Biochemist: The target is bacterial riboflavin kinase, or possibly one domain of it: MGKRAGRNPDKKQFGKGLKMTGTVVSGLGVSASFLAIPWVNEQINQKLNFSPYYGTLNIDVHDPNIQKALKKQKSERIVPAEKDFCDALLFGGVIAGRYRCGIILPLVSGYPESILEVVAPVHLKHALGIKDGDGVEVEVQVHV

The starting minibinder is: NEFRETLLREIEFIEFEATFYVKLLEKQLERAEGDEEKRKIIREAIEEIERDYEEVLQRVLRRLQ

The predicted pose of the binder on its target:
């Protein structure tokens, strides 16, 4: 372990996870179909203790290294029950300081490197009153 | 500018979504040989994703101009 490999010592003192801000972006809504698959939503329920709304809030956190950093952390995993699906990492979190959420990181080549997909038991855009282009804070739990 | 960067990120994300899910469905289509009802459902899902991608892309492109 390099002593000073760019780590901020204050984060060790104050948080259970990584806090970041991002900008809301839209997707095609295909995540709704994915989250409706029983082996997906059941694993989220088992591991994060909530039933997800079938849709994601997608945020650009403006950090092309964020996913590499998350891959180094201890996480839950969504393991496919069907052929041709990839594994995904699953983290707990809090969005906007208000809602429990999960962060899904698909383990697939070409996944946009600064995007985080957020799931929650509620429709987050509606619950937070936010739209594409708005800023939002997310805390990703990395030591559970 | 920040507005333009956000729209470009949106294009990048929808392109990834369309590419990834169409390729996944094409593999499922290959595995459904002999089950024409299932193949029809899969083909319709691919067409829907492609239509949604084009619709969103055109909307974003209009906002970039």
């Amino acid at each position: 372990m390099g002593k000073r490999a760019g780590r901020n010592p204050d984060k060790k003192q104050f948080g259970k996870g990584l806090k970041m801000t991002g900008t809301v972006v839209s997707g095609l809504g295909v995540s709704a179909s994915f989250l409706a698959i029983p082996w997906v939503n059941e694993q989220i329920n088992q591991k994060l203790n909530f039933s997800p709304y079938y849709g994601t809030l997608n945020i650009d956190v403006h950090d092309p290294n964020i996913q590499k950093a998350l891959k180094k952390q201890k996480s839950e995993r969504i393991v496919p029950a069907e052929k041709d699906f990839c594994d995904a990492l699953l983290f707990g979190g809090v969005i906007a300081g208000r809602y429990r959420c999960g962060i899904i990181l698909p383990l697939v080549s070409g996944y946009p490197e600064s995007i985080l997909e957020v799931v929650a038991p509620v429709h987050l855009k509606h619950a937070l009153g936010i739209k594409d282009g708005d800023g939002v804070e997310v805390e990703v739990q990395v030591h559970v | 500018n920040e507005f333009r960067e956000t729209l470009l990120r949106e294009i990048e994300f929808i392109e990834f979504e369309a590419t990834f899910y169409v390729k996944l469905l094409e593999k499922q289509l290959e595995r459904a040989e002999g089950d024409e009802e299932k193949r029809k459902i899969i083909r319709e899902a691919i067409e829907e994703i492609e239509r949604d991608y084009e619709e969103v892309l055109q909307r974003v492109l209009r906002r970039l101009q």

Structural biologist: All the structures and outcomes here come from computational prediction, and none has been tested experimentally.

Biochemist: What does F20Y, in the binder's first helix, do?

Structural biologist: It is predicted to be beneficial. Phenylalanine rests against V108 in a target loop. Tyrosine keeps that contact and adds a hydrogen bond to the backbone of target C86. The gain probably comes from the hydroxyl finding a partner while the ring stays in place. This design becomes the template.

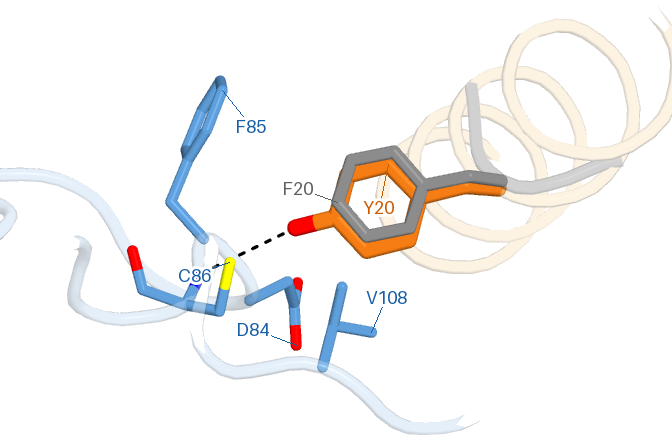
F20Y beside target D84, F85, C86 and V108, with the old side chain in gray, the new one in orange and target residues in blue. Each close-up shows one of several predicted models, with close polar atoms joined by dashes; the text follows the consensus of the predictions, so the two can differ.

Biochemist: How does F13N/Q28Y fare, also in the first helix?

Structural biologist: Computed binding drops sharply. Binder F13 lies against target G27, N58, P112, I115 and E117, whereas binder Q28 only grazes target E82 and F85. With both swapped, the binder has no reliable placement on the target. Losing the well-surrounded ring is the likelier cause, but this round cannot separate the two swaps. Neither is kept.

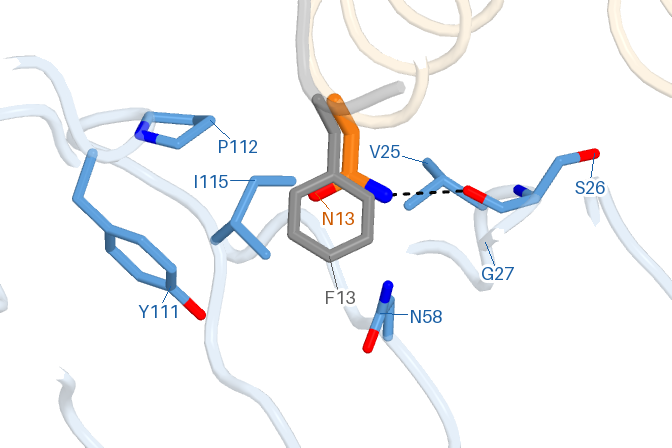
The F13N site, with target residues including G27, N58, P112 and I115.

Biochemist: And F13Y on its own?

Structural biologist: That is predicted to be deleterious. Tyrosine still touches target G27, N58, P112 and I115, and its hydroxyl bonds to target E117. Binder R9 also gains a salt bridge to target D60 and contact with I115. These additions don't explain the decline, though burying a hydroxyl here may cost more than its hydrogen bond repays. F13 stays.

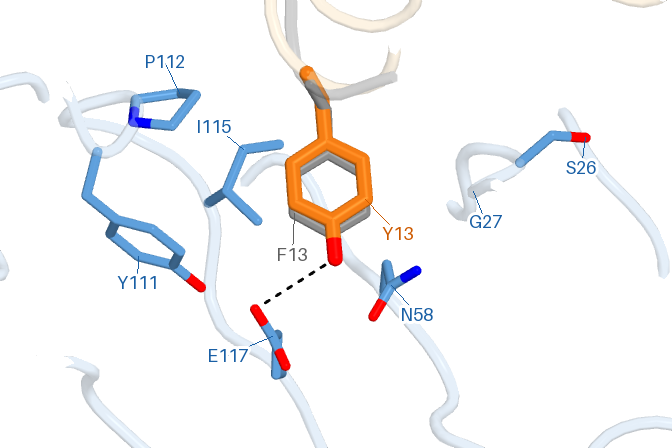
F13Y among target residues including N58, P112, I115 and E117.

Biochemist: What happens with E17Q, one helical turn along?

Structural biologist: Computed binding goes up by a large margin. The glutamate touches target G27, L28 and V30 and hydrogen-bonds to the L28 backbone, but it sits near another negative charge, target E117. Glutamine preserves those contacts, removes the like-charge pairing and adds a hydrogen bond to target S31. A neutral amide of similar size seems to suit this spot much better than a carboxylate. E17Q joins F20Y in the template.

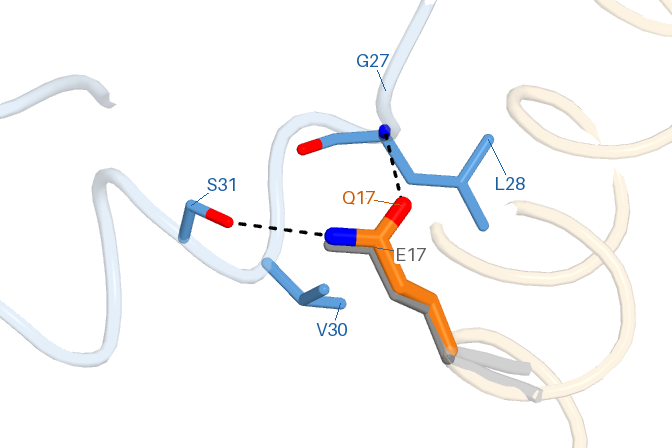
E17Q with target G27, L28, V30 and S31.

Biochemist: What about I49P, in the binder's second helix?

Structural biologist: The swap is predicted to be strongly deleterious. Isoleucine leans on target V30, and proline touches both V30 and L28. However, binder D52 loses its contact with target L28 and its hydrogen bond to the G29 backbone, while binder Q28 picks up target K83 and F85. Proline lacks the backbone NH a helix relies on, so it may distort the helix and shift the binder. The template keeps I49.

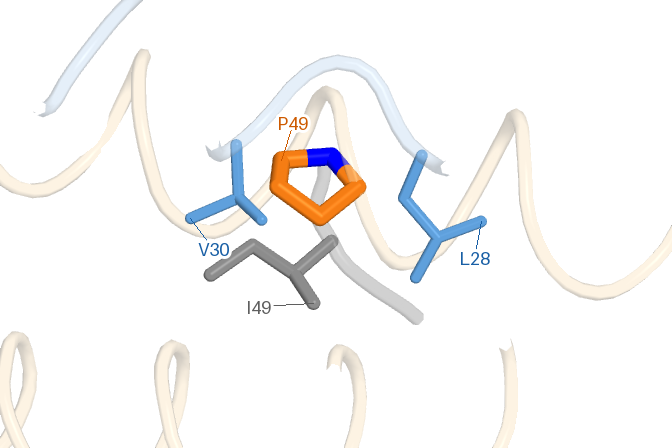
I49P next to target L28 and V30.

Biochemist: What comes of E30A/E47A, one swap in each helix?

Structural biologist: The pair is predicted to be neutral. Neither binder position makes a lasting contact with the target, as glutamate or as alanine, which fits the lack of effect. The template is unchanged.

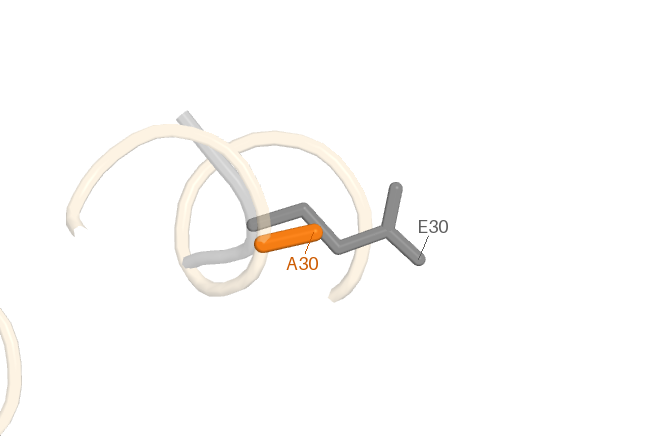
The E30A site, with no target residue near enough to be drawn.

Biochemist: And D52T, in the second helix?

Structural biologist: Computed binding goes down. Aspartate touches target L28 and hydrogen-bonds to the backbone of target G29, while threonine retains only the L28 contact. The bond from binder Q17 to target S31 also disappears, and a new one from binder R59 to target S26 apparently does not compensate. Aspartate may help seat this stretch of the target against both helices. It stays.

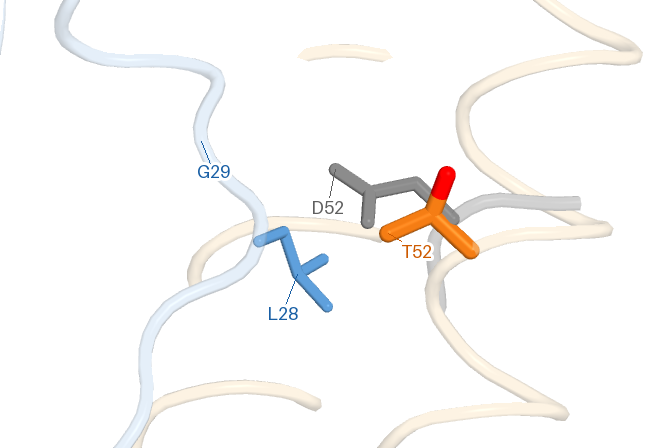
D52T beside target L28 and G29.

Biochemist: Back in the first helix, what does E10L do?

Structural biologist: Computed binding is essentially unchanged. The glutamate touches target V25 and S26 and hydrogen-bonds to the side chain and backbone of S26, but lies near the negative target D132. Leucine simply rests on S26, and elsewhere binder Y21 gains contact with target F34. Lost hydrogen bonds and relieved repulsion may roughly cancel. The swap is not adopted.

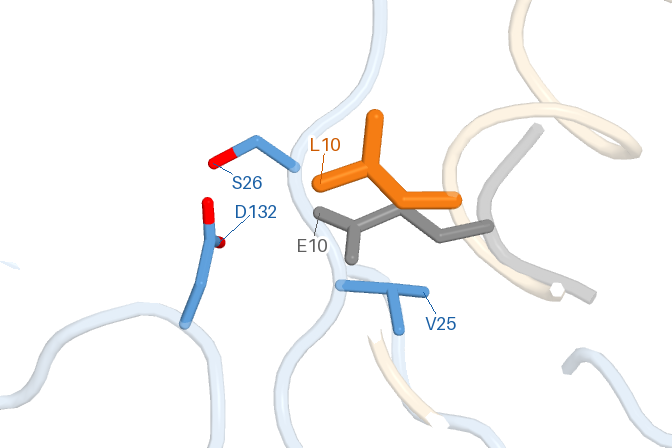
E10L with target V25, S26 and D132.

Biochemist: How does D52M compare with the template?

Structural biologist: Computed binding falls steeply. Methionine still reaches target L28, but its side chain cannot replace aspartate's hydrogen bond to the G29 backbone. Once more, binder Q17 loses its bond to target S31. Nonpolar contact with L28 seems a poor substitute for these polar links, and D52 remains.

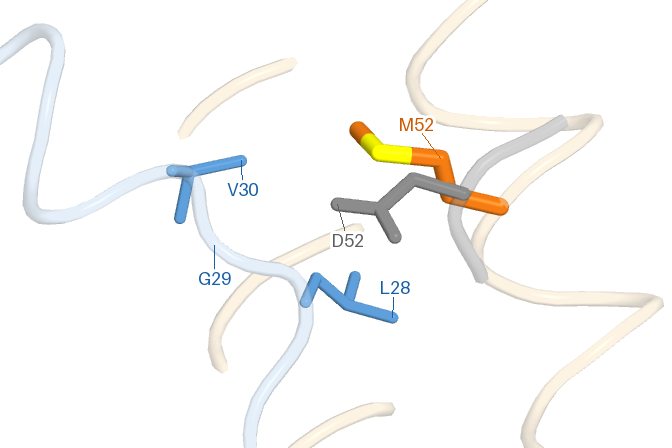
D52M near target L28, G29 and V30.

Biochemist: What is the result of L24Y, later in the first helix?

Structural biologist: It is predicted to be neutral. Leucine lies against target D84 and F85, and tyrosine does likewise while adding a hydrogen bond to target E82. Binder Y20 and Y21 also come into contact with F85, and binder T6 bonds to target D60. There seems to be room for a ring, but the extra contacts bring no clear advantage. The template retains leucine.

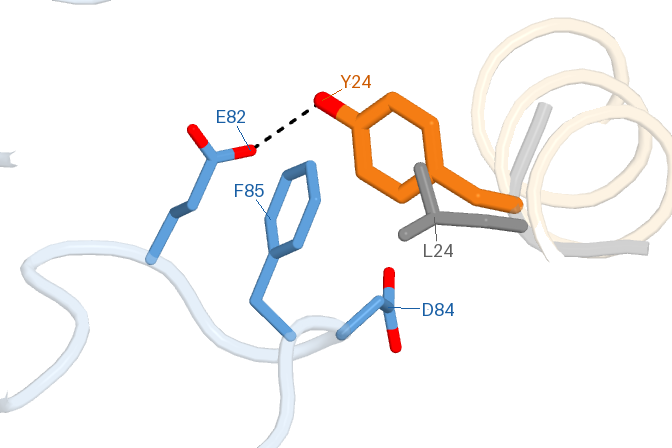
L24Y with target E82, D84 and F85.

Biochemist: And E12D, in the same helix?

Structural biologist: Computed binding holds about level. Glutamate rests on target P112, which the shorter aspartate only brushes. That contact probably contributes little. The template stays as it is.

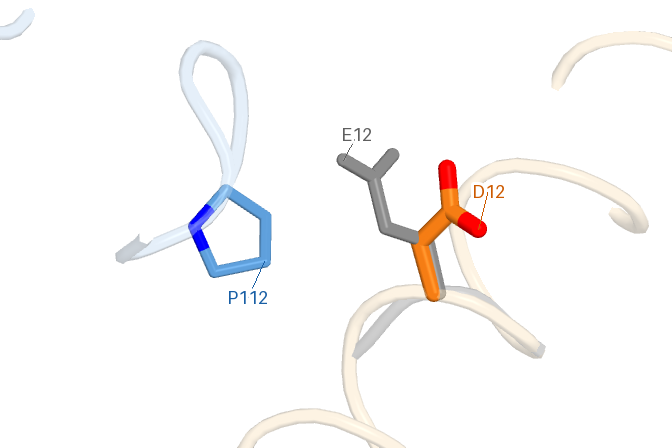
E12D beside target P112.

Biochemist: What about F16E, a turn further on?

Structural biologist: That is predicted to be severely deleterious. The binder's phenylalanine lies along a target loop, against V108, G110, Y111 and P112. With glutamate, the prediction no longer settles on a trustworthy complex, so there are no new contacts to interpret. This largely nonpolar surface probably needs the broad ring and offers little to a negative charge. F16 is kept.

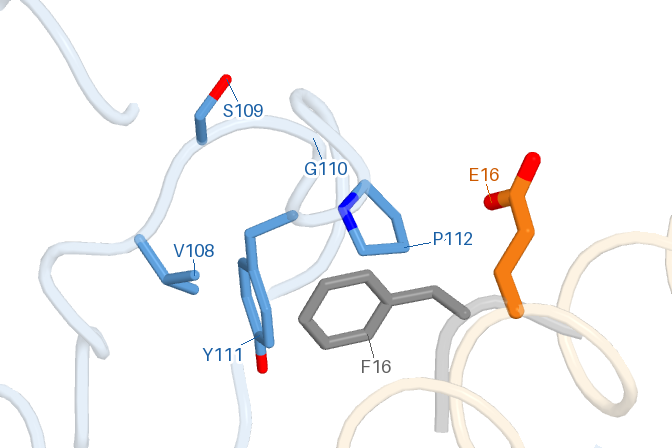
F16E at the target loop running from V108 to P112.

Biochemist: How does I14M turn out?

Structural biologist: Computed binding declines. Both side chains reach from the first helix to target G27 and L28, although with methionine, binder E10 loses a hydrogen bond to target S26. That is a thin explanation, since E10L gives up the bond without a net cost. The branched, less flexible isoleucine may simply fit better, and it stays.

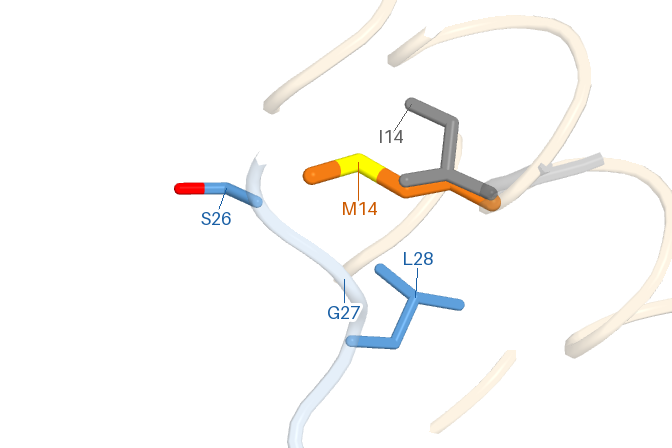
I14M alongside target S26, G27 and L28.

Biochemist: What does D52I give?

Structural biologist: It is predicted to be highly deleterious. Isoleucine maintains contact with target L28, but the bond to the G29 backbone goes, as does binder Q17's bond to target S31. Threonine, methionine and isoleucine differ in shape yet share these losses, suggesting that aspartate's hydrogen bonding is what matters. The template holds on to D52.

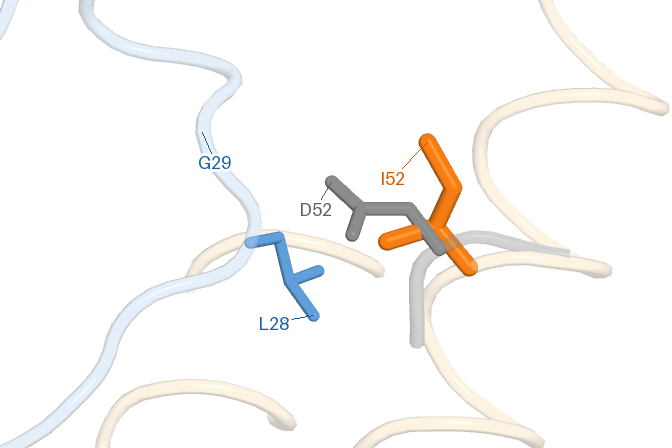
D52I next to target L28 and G29.

Biochemist: And R9F, early in the first helix?

Structural biologist: Computed binding goes down. Arginine lies against target D60 and forms a salt bridge with it. Phenylalanine remains in contact but has no charge to pair with the carboxylate, which probably accounts for the loss. R9 stays.

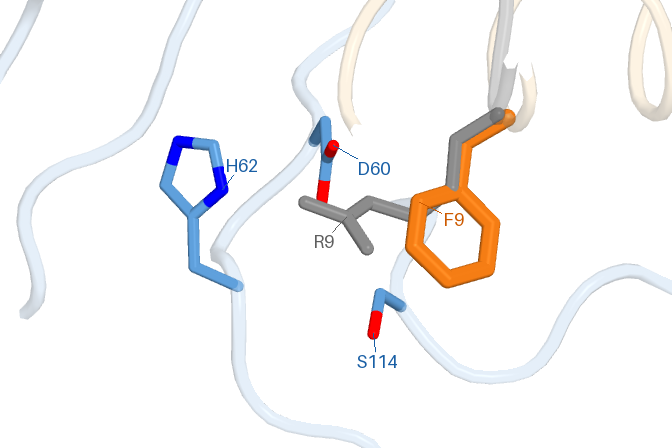
R9F with target D60, H62 and S114.

Biochemist: What happens with E15T/R63K, in the first and second helices respectively?

Structural biologist: Together they are predicted to be beneficial. Binder position 15 has no persistent target contact before or after. Binder R63 skims target S26 and D132, and lysine skims only D132. A hydrogen bond appears between binder T6 and target D60, but it also appears with the neutral L24Y. The contacts therefore don't explain the gain, and neither swap can be credited alone. Both enter the template.

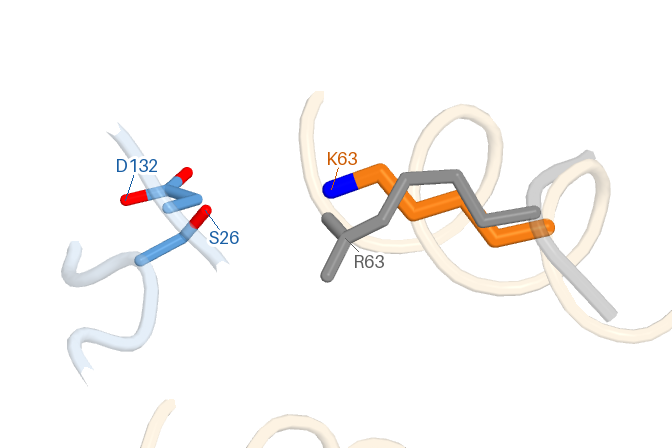
The R63K site near target S26 and D132.

Biochemist: How does D52T behave on this updated template?

Structural biologist: Again it is predicted to be deleterious. Threonine keeps the contact with target L28 and loses the bond to the G29 backbone. Binder Q17 also parts from target S31, binder Y20 loses its bond to the target C86 backbone, and binder R9 loses its salt bridge to target D60. The disturbance seems to spread well beyond the swapped residue. D52 is retained.

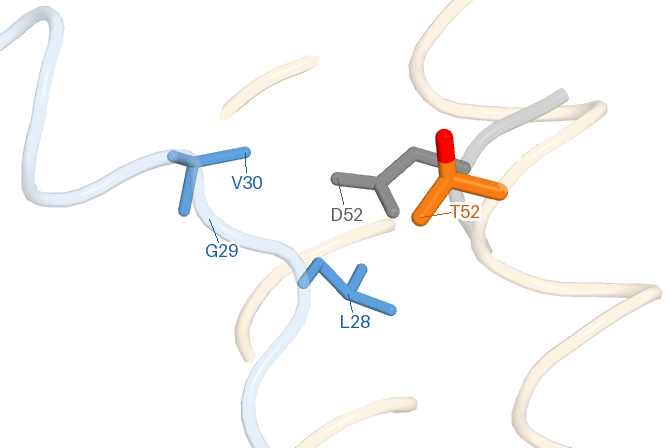
D52T with target L28, G29 and V30.

Biochemist: What about L24G?

Structural biologist: Computed binding goes down. Leucine covers target D84 and F85, whereas glycine scarcely reaches D84. Binder Y21 gains contact with target F34 and F85, but binder Q17 loses contact with target V30. Since tyrosine is tolerated here, the position probably needs some bulk, and glycine may also loosen the first helix. L24 stays.

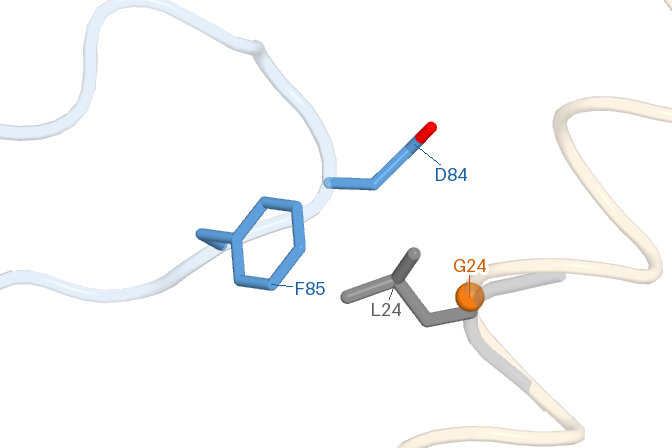
L24G beside target D84 and F85.

Biochemist: Which design is best overall?

Structural biologist: The template carrying E15T/E17Q/F20Y/R63K. Its computed binding is far above that of the starting design, and its interface is predicted with confidence. Its sequence is: NEFRETLLREIEFITFQATYYVKLLEKQLERAEGDEEKRKIIREAIEEIERDYEEVLQRVLRKLQ

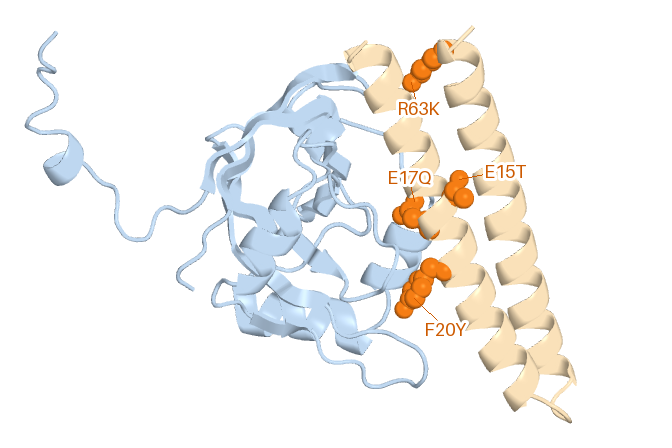
The whole final complex, with the target in pale blue, the binder in pale orange and the side chains that differ from the start as orange spheres.

Biochemist: So what does this target want from a binder?

Structural biologist: The predictions favor a first helix with phenylalanine at 13, against target N58, P112 and I115, and at 16, along the target's V108 to P112 loop. Around those rings, they favor isoleucine at 14 against target G27 and L28, and a bulky side chain at 24 over target D84 and F85. The second helix supplies I49, Y53 and V56 against target V30 and L28, though the last two are untested by swaps.

The favored polar groups have specific partners: binder R9 with target D60, a neutral Q17 with the target L28 backbone and S31, Y20 with the target C86 backbone, and D52 with the target G29 backbone. Binder positions 10, 12, 30 and 47 look more forgiving, at least for the swaps tried.

The predictions argue against a negative charge at binder position 16 or 17, tyrosine at 13, methionine at 14, glycine at 24 and proline at 49. They also disfavor trading the polar links of R9 or D52 for nonpolar contact alone.